User: How does this starting minibinder sit on its target, a bacterial type II toxin-antitoxin system toxin of the RelE/ParE family?

Target sequence: MVAELIIAPEAQQDVDEAYYWYENRRLGLGEEFLGCVDACIQAICRMPELHSKVHEEYRRALVRRFPYAIFYEYTGGKVTVYCIFHASRDPKKWRNRLV

Starting design: MREELEGMSKEELVELLLELSPDWDELFVDFLRWKIEKVGHEEAVEIVAKLKEVAEVADDEDASEEEVQLAMQEFYGAVFSDGDDYYEEFIEQQ

This is the structural model for those sequences.
């Protein structure tokens, strides 16, 4: 059981940008995206150590239906989400964000 | 089997891709269709083979979330393997 969930401000910005991008493509698509992101975060909170570490202590979970990845750390009973990036993004960009 | 996919034309690979991807976002499926036409046949086969693995794991009632995540990771690796100029190119053409 995770005692605390923290969404970093930068990760919230990632979600907001993707939400508006999808919503501009089709009304309601942003809400579908948010639902899939939320489901992925809920799964992370249920089993925070399930996903392999991809860089140092950071882990990556993949969002269903939409090609996005959630980057987070789990330590001391706390999940901290740092990035929510489209899977096409250059690994160097998310790695720089996690430093 | 990978050998079966290697015998398919790109048109047949696209037809199979559409059968395997009913739950994915439509824009992403459009990108996959577009990319299959742009890459060589061997890379097209790899993309469809990894998507097939994702679909099979997703359909398996006994598959763990870890198994699903691993299959998806391999699929994304095949689709976005080279620093991803293809996705940006596709989006600019939309």
């Amino acid at each position: 059981m995770v005692a605390e969930l923290i969404i970093a401000p930068e990760a919230q910005q990632d979600v907001d940008e993707a939400y508006y991008w999808y919503e501009n493509r089709r009304l309601g698509l942003g809400e579908e995206f948010l639902g899939c992101v939320d489901a992925c975060i809920q799964a992370i909170c249920r089993m925070p150590e399930l996903h392999s570490k991809v860089h140092e202590e950071y882990r990556r979970a993949l969002v269903r239906r939409f090609p996005y990845a959630i980057f987070y750390e789990y330590t001391g009973g706390k999940v901290t989400v740092y990035c929510i990036f489209h899977a096409s993004r250059d690994p160097k960009k998310w790695r720089n964000r996690l430093v | 089997m990978r050998e079966e996919l290697e015998g398919m034309s790109k048109e047949e690979l696209v037809e199979l891709l559409l059968e395997l991807s009913p739950d994915w976002d439509e824009l992403f499926v459009d990108f996959l269709r577009w990319k299959i036409e742009k890459v060589g046949h061997e890379e097209a086969v790899e993309i469809v083979a990894k998507l097939k693995e994702v679909a099979e794991v997703a359909d398996d009632e006994d598959a763990s979330e870890e198994e699903v995540q691993l299959a998806m990771q391999e699929f994304y690796g095949a689709v976005f393997s080279d620093g991803d100029d293809y996705y940006e190119e596709f989006i600019e053409q939309q």

Expert: Binder D23 and D25 hydrogen-bond to target R65, while binder L27 and I91 lean on target W21. The binder's fifth helix lays Q69, M72 and Y76 across target L62, and binder F80 and Y87 cover target H86 and S88. All structures and binding outcomes here are computational estimates, not measurements.

User: What does F to Y at position 28 of the binder do?

Expert: This variant underperforms in silico. The ring extends its contact from target P67 to R65 and F66, but binder E65 loses its salt bridge to target R64. The added hydroxyl may shift the fit unfavorably.

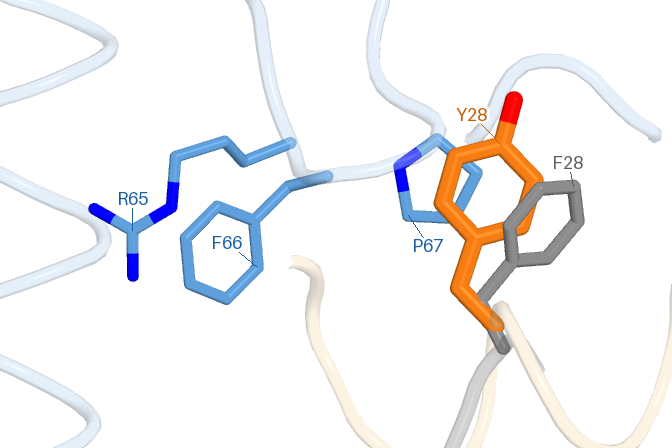
F to Y at position 28 beside target R65, F66 and P67, with the old side chain gray, the new one orange and target residues blue. Each close-up shows one of several predicted models, with close polar atoms joined by dashes; the text goes by what most predictions agree on, which may be fewer bonds.

User: And W to L at position 24 with V to Y at position 54?

Expert: The modelled interface improves, and this becomes the parent sequence. Binder L24 only grazes target R65, where tryptophan rested, and binder Y54 just reaches target R64. Binder D25 settles against target R65, though other contacts fade, so the gain has no clear explanation.

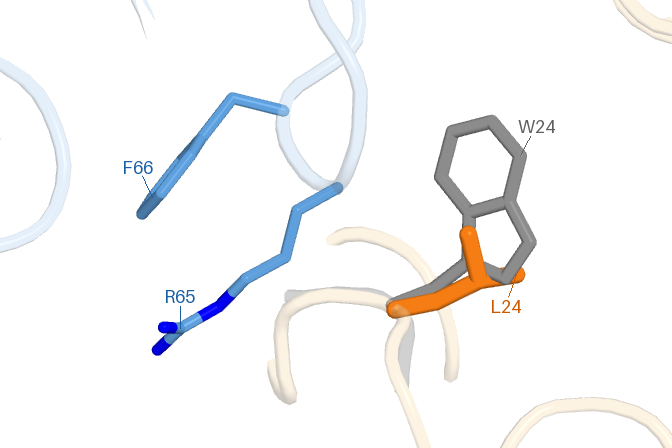
W to L at position 24, with target R65 and F66.

User: What about L to Y at position 24 and Y to K at position 87?

Expert: The pair underperforms badly in silico. Binder Y24 lies against target R65, but binder D25 loses its backbone hydrogen bond there. Binder K87 gives up tyrosine's hold on target H86 and S88, plausibly because lysine lacks a flat ring. I keep the parent sequence.

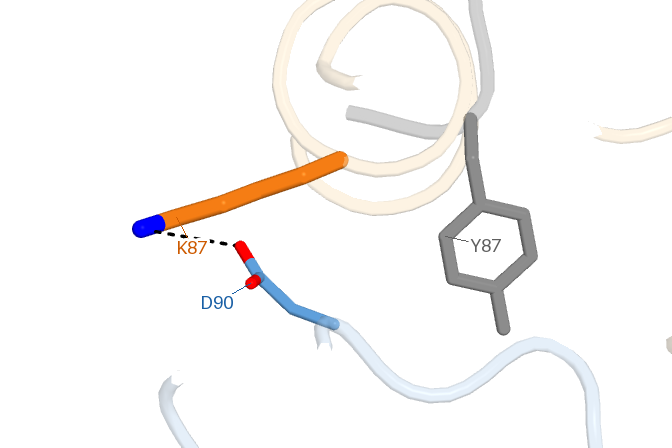
Y to K at position 87 with target D90, the old binder laid onto the new pose.

User: Suppose I combine D to L at position 25, Q to I at position 69, M to F at position 72 and Y to W at position 76?

Expert: The modelled interface deteriorates sharply, leaving no reliable placement. Binder Q69 and Y76 had hydrogen-bonded to the target backbone around L62 to F66. Isoleucine has no polar group to offer, and larger rings may crowd target L62, but no mutation can be singled out.

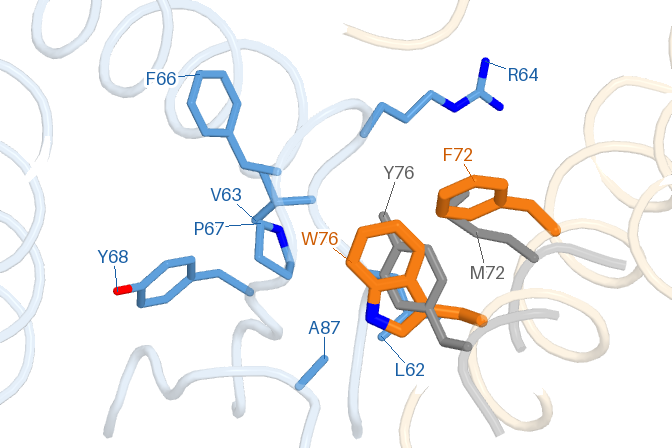
Y to W at position 76 and M to F at position 72, with target L62, V63, R64, F66, P67, Y68 and A87.

User: Next is V to I at position 14, D to E at position 25, L to T at position 27 and I to L at position 91.

Expert: This outperforms in silico and is the new parent sequence. The longer binder E25 keeps the backbone bond to target R65 and reaches Y22 and L29, while binder E26 gains a salt bridge to target R26. Binder T27 stays on target W21 but leaves R25, binder L91 only brushes target W21, and binder I14 is away from the interface. The credit cannot be divided.

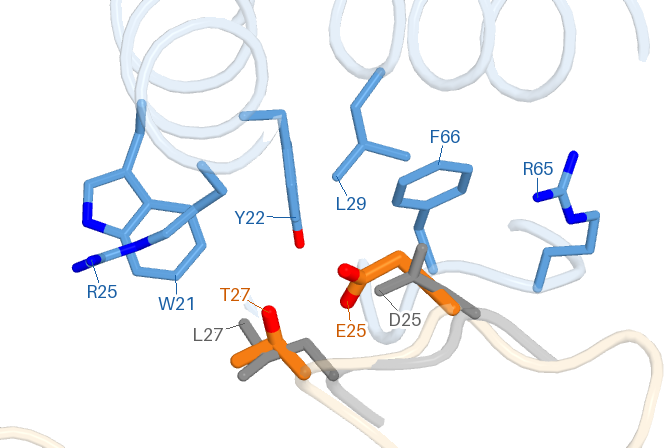
D to E at position 25 and L to T at position 27, with target W21, Y22, R25, L29, R65 and F66.

User: How about E to K at position 25, F to L at position 28, E to Q at position 66 and F to Y at position 80?

Expert: The variant underperforms heavily in silico and has no dependable pose. Lysine reverses a charge near target R65, which may be repulsive. The other mutations alter side chains that rested on target P67, L50 and H86, so the cause is uncertain.

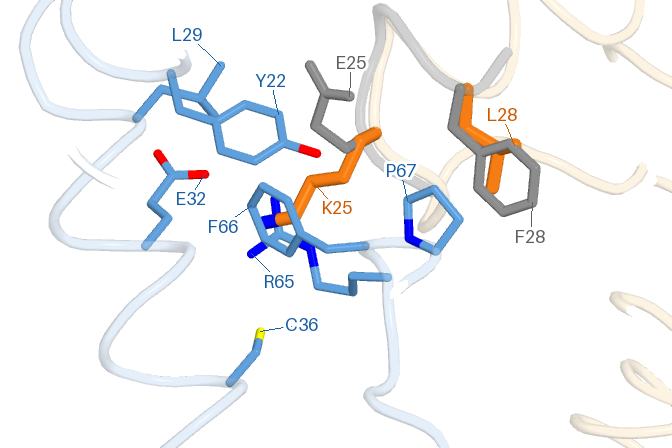
E to K at position 25 and F to L at position 28, laid onto the earlier pose, with target Y22, L29, E32, C36, R65, F66 and P67.

User: What happens with Y to F at position 87 alone?

Expert: The modelled interface holds about level, and the parent sequence stays. The hydrogen bond to target H86 goes, but the ring still covers H86 and S88, suggesting that it matters more than the hydroxyl.

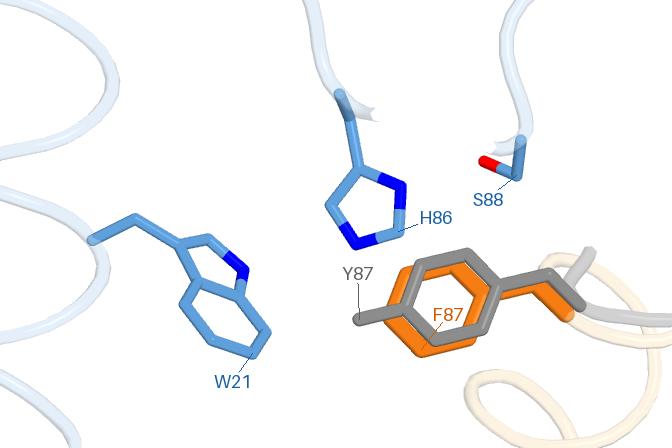
Y to F at position 87, with target W21, H86 and S88.

User: And D to E at position 23, F to Y at position 28, Y to L at position 54 and D to E at position 82?

Expert: Here the modelled interface deteriorates. Binder E23 keeps its bond to target R65, and binder E82 gains a salt bridge to target R95. However, binder L54 leaves target R64, binder Y76 loses its bonds to the target backbone, and binder E26 parts from target R26. Binder Y28, again spreading onto target F66, is a suspect because it also hurts alone.

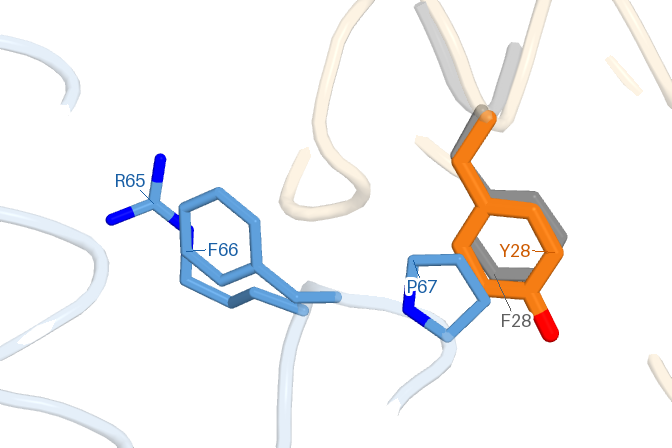
F to Y at position 28, with target R65, F66 and P67.

User: What of D to E at position 23, E to Y at position 25, Y to W at position 54 and F to I at position 80?

Expert: In silico this underperforms by a wide margin, and no trustworthy complex emerges. Losing the acid near target R65 could contribute, as could removing the ring that spanned target P67, H86, A87 and S88.

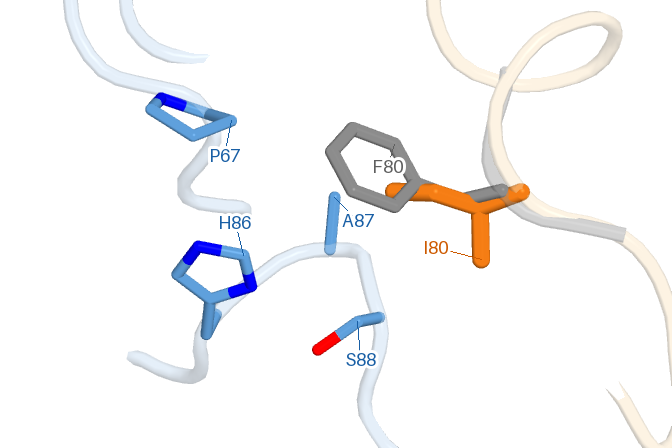
F to I at position 80, laid onto the earlier pose, with target P67, H86, A87 and S88.

User: Take E to V at position 25, E to T at position 26, F to H at position 28 and Y to F at position 76.

Expert: The modelled interface deteriorates severely, and the binder's placement is unresolved. The set removes the acid paired with target R26 and the hydroxyl that bonded to the backbone of target V63 and F66. It also strips the charge near target R65 and puts a polar ring by target P67. Any of these might matter.

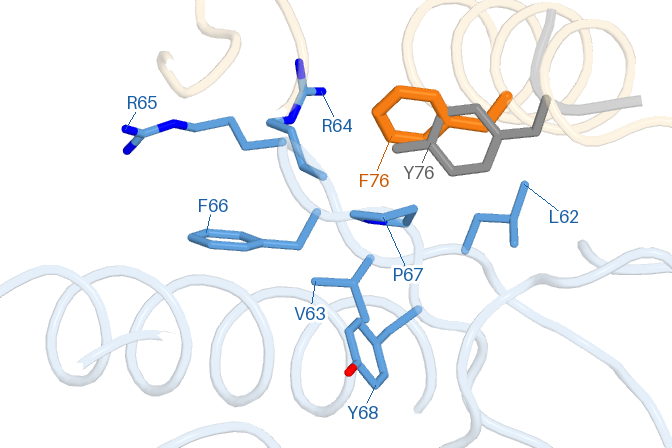
Y to F at position 76, with target L62 through Y68.

User: How does Y to W at position 54 fare with M to Q at position 72, D to E at position 82 and Y to I at position 87?

Expert: It strongly underperforms in silico. Binder W54 and E82 make no lasting target contact. Binder Q72 keeps target L62 but loses R64, and binder I87 trades target S88 and the H86 hydrogen bond for contact with P67. Binder Q69 also loses its bond to target L62. A polar residue at 72 and a missing ring at 87 are plausible causes.

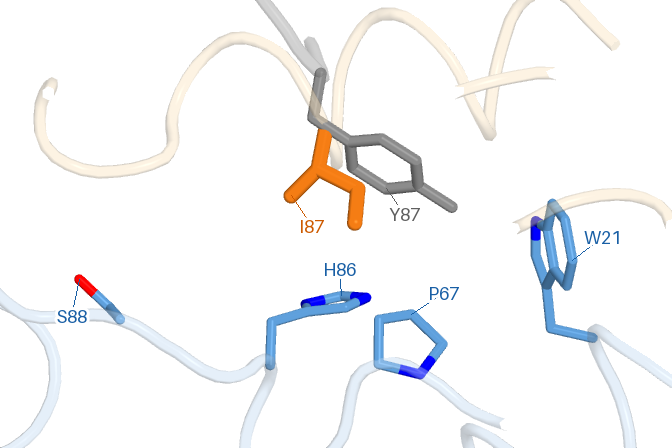
Y to I at position 87, with target W21, P67, H86 and S88.

User: And just M to L at position 72?

Expert: The modelled interface improves, making this the parent sequence. Leucine touches the same target residues, L62 and R64, so the contacts alone do not explain it. Its less flexible hydrophobic side chain may fit more snugly.

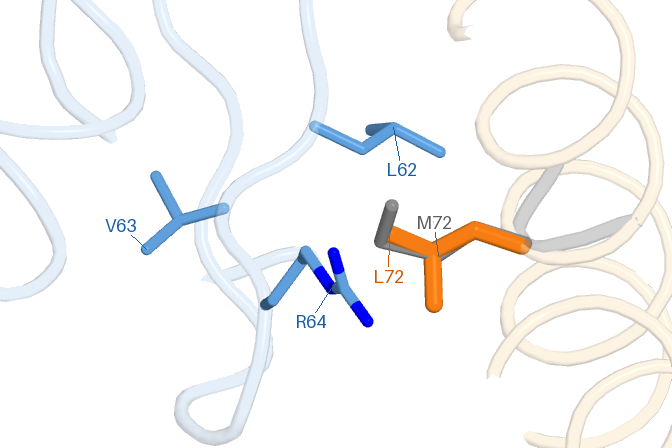
M to L at position 72, with target L62, V63 and R64.

User: What about E to D at position 25?

Expert: Performance in silico is essentially unchanged, so E25 stays. Aspartate lets go of target Y22 and L29 but retains F66 and the backbone bond to R65. Glutamate's extra reach therefore seems dispensable.

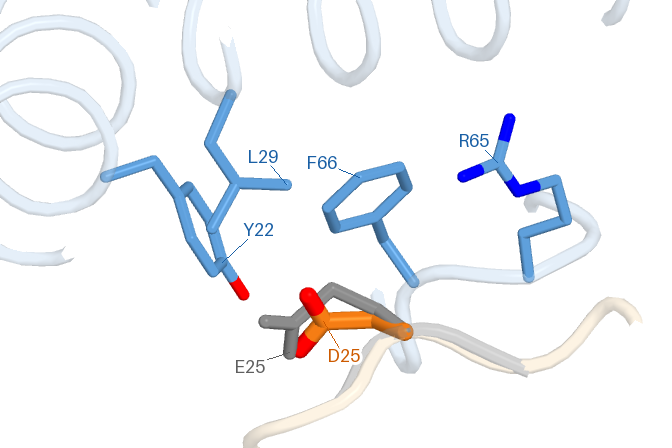
E to D at position 25, with target Y22, L29, R65 and F66.

User: And E to H at position 25 with Y to F at position 87?

Expert: The modelled interface deteriorates greatly. Binder H25 still meets target Y22, F66 and the R65 backbone, and binder F87 still covers target H86 and S88, but binder T27 loses a hydrogen bond to target R25. Since F87 was neutral earlier, histidine is the likelier cause, perhaps because this arginine-rich surface favors a negative charge.

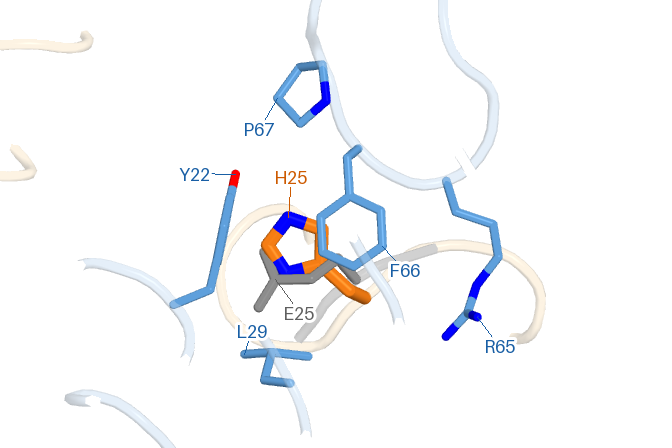
E to H at position 25, with target Y22, L29, R65, F66 and P67.

User: Consider F to S at position 28, L to F at position 72, F to K at position 80 and Y to W at position 87.

Expert: This underperforms drastically in silico, with no credible docking. Both rings touching target P67 become polar residues, while the side chains against target L62 and H86 grow. Lost hydrophobic contact and crowding are both possible.

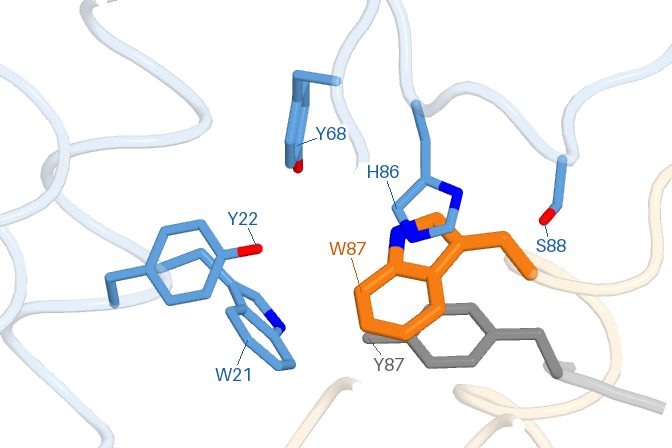
Y to W at position 87, with target W21, Y22, Y68, H86 and S88.

User: What does E to D at position 25 do alongside D to R at position 84?

Expert: The modelled interface is about the same, so neither is kept. Binder D25 again holds target R65 and F66. Position 84 stays clear of the target with either residue, which probably explains why reversing its charge is tolerated.

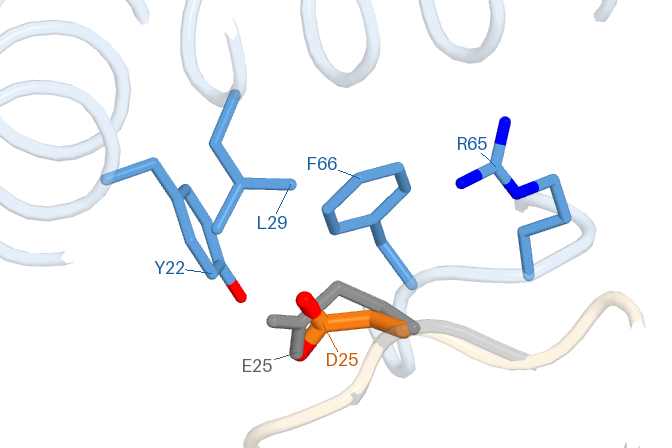
E to D at position 25, with target Y22, L29, R65 and F66.

User: Which design comes out best, and what does this target want?

Expert: The best carries binder I14, L24, E25, T27, Y54, L72 and L91. It far outperforms the start in silico, with a confidently predicted interface.

Final design: MREELEGMSKEELIELLLELSPDLEETFVDFLRWKIEKVGHEEAVEIVAKLKEYAEVADDEDASEEEVQLALQEFYGAVFSDGDDYYEEFLEQQ

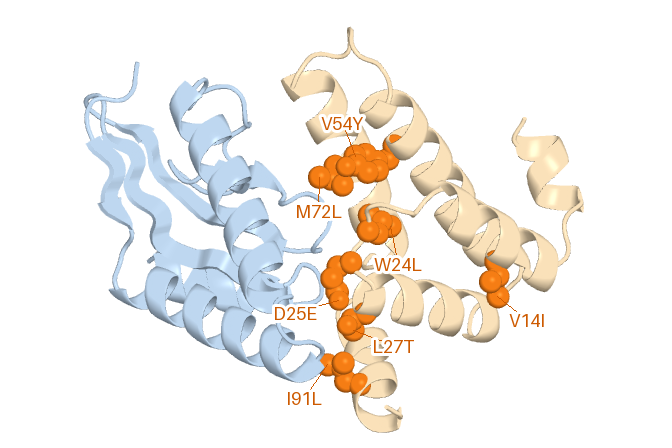
The final complex, with the target pale blue, the binder pale orange and side chains that differ from the start as orange spheres.

The predictions favor an acid of either length at binder position 25, with its backbone bonded to target R65. They prefer leucine to methionine at binder 72 against target L62 and R64, phenylalanine at binder 28 on target P67, and tyrosine or phenylalanine at binder 87 over target H86 and S88.

The best design also keeps binder E26 paired with target R26, binder Q69 and Y76 bonded to the target backbone, and binder F80 spanning target P67 and H86 to S88, though none of these is tested alone. The predictions argue against tyrosine at binder 28 and, less certainly because the mutations come in groups, against losing the acid at 25, placing a polar or aromatic residue at 72, or removing the ring at 80 or 87.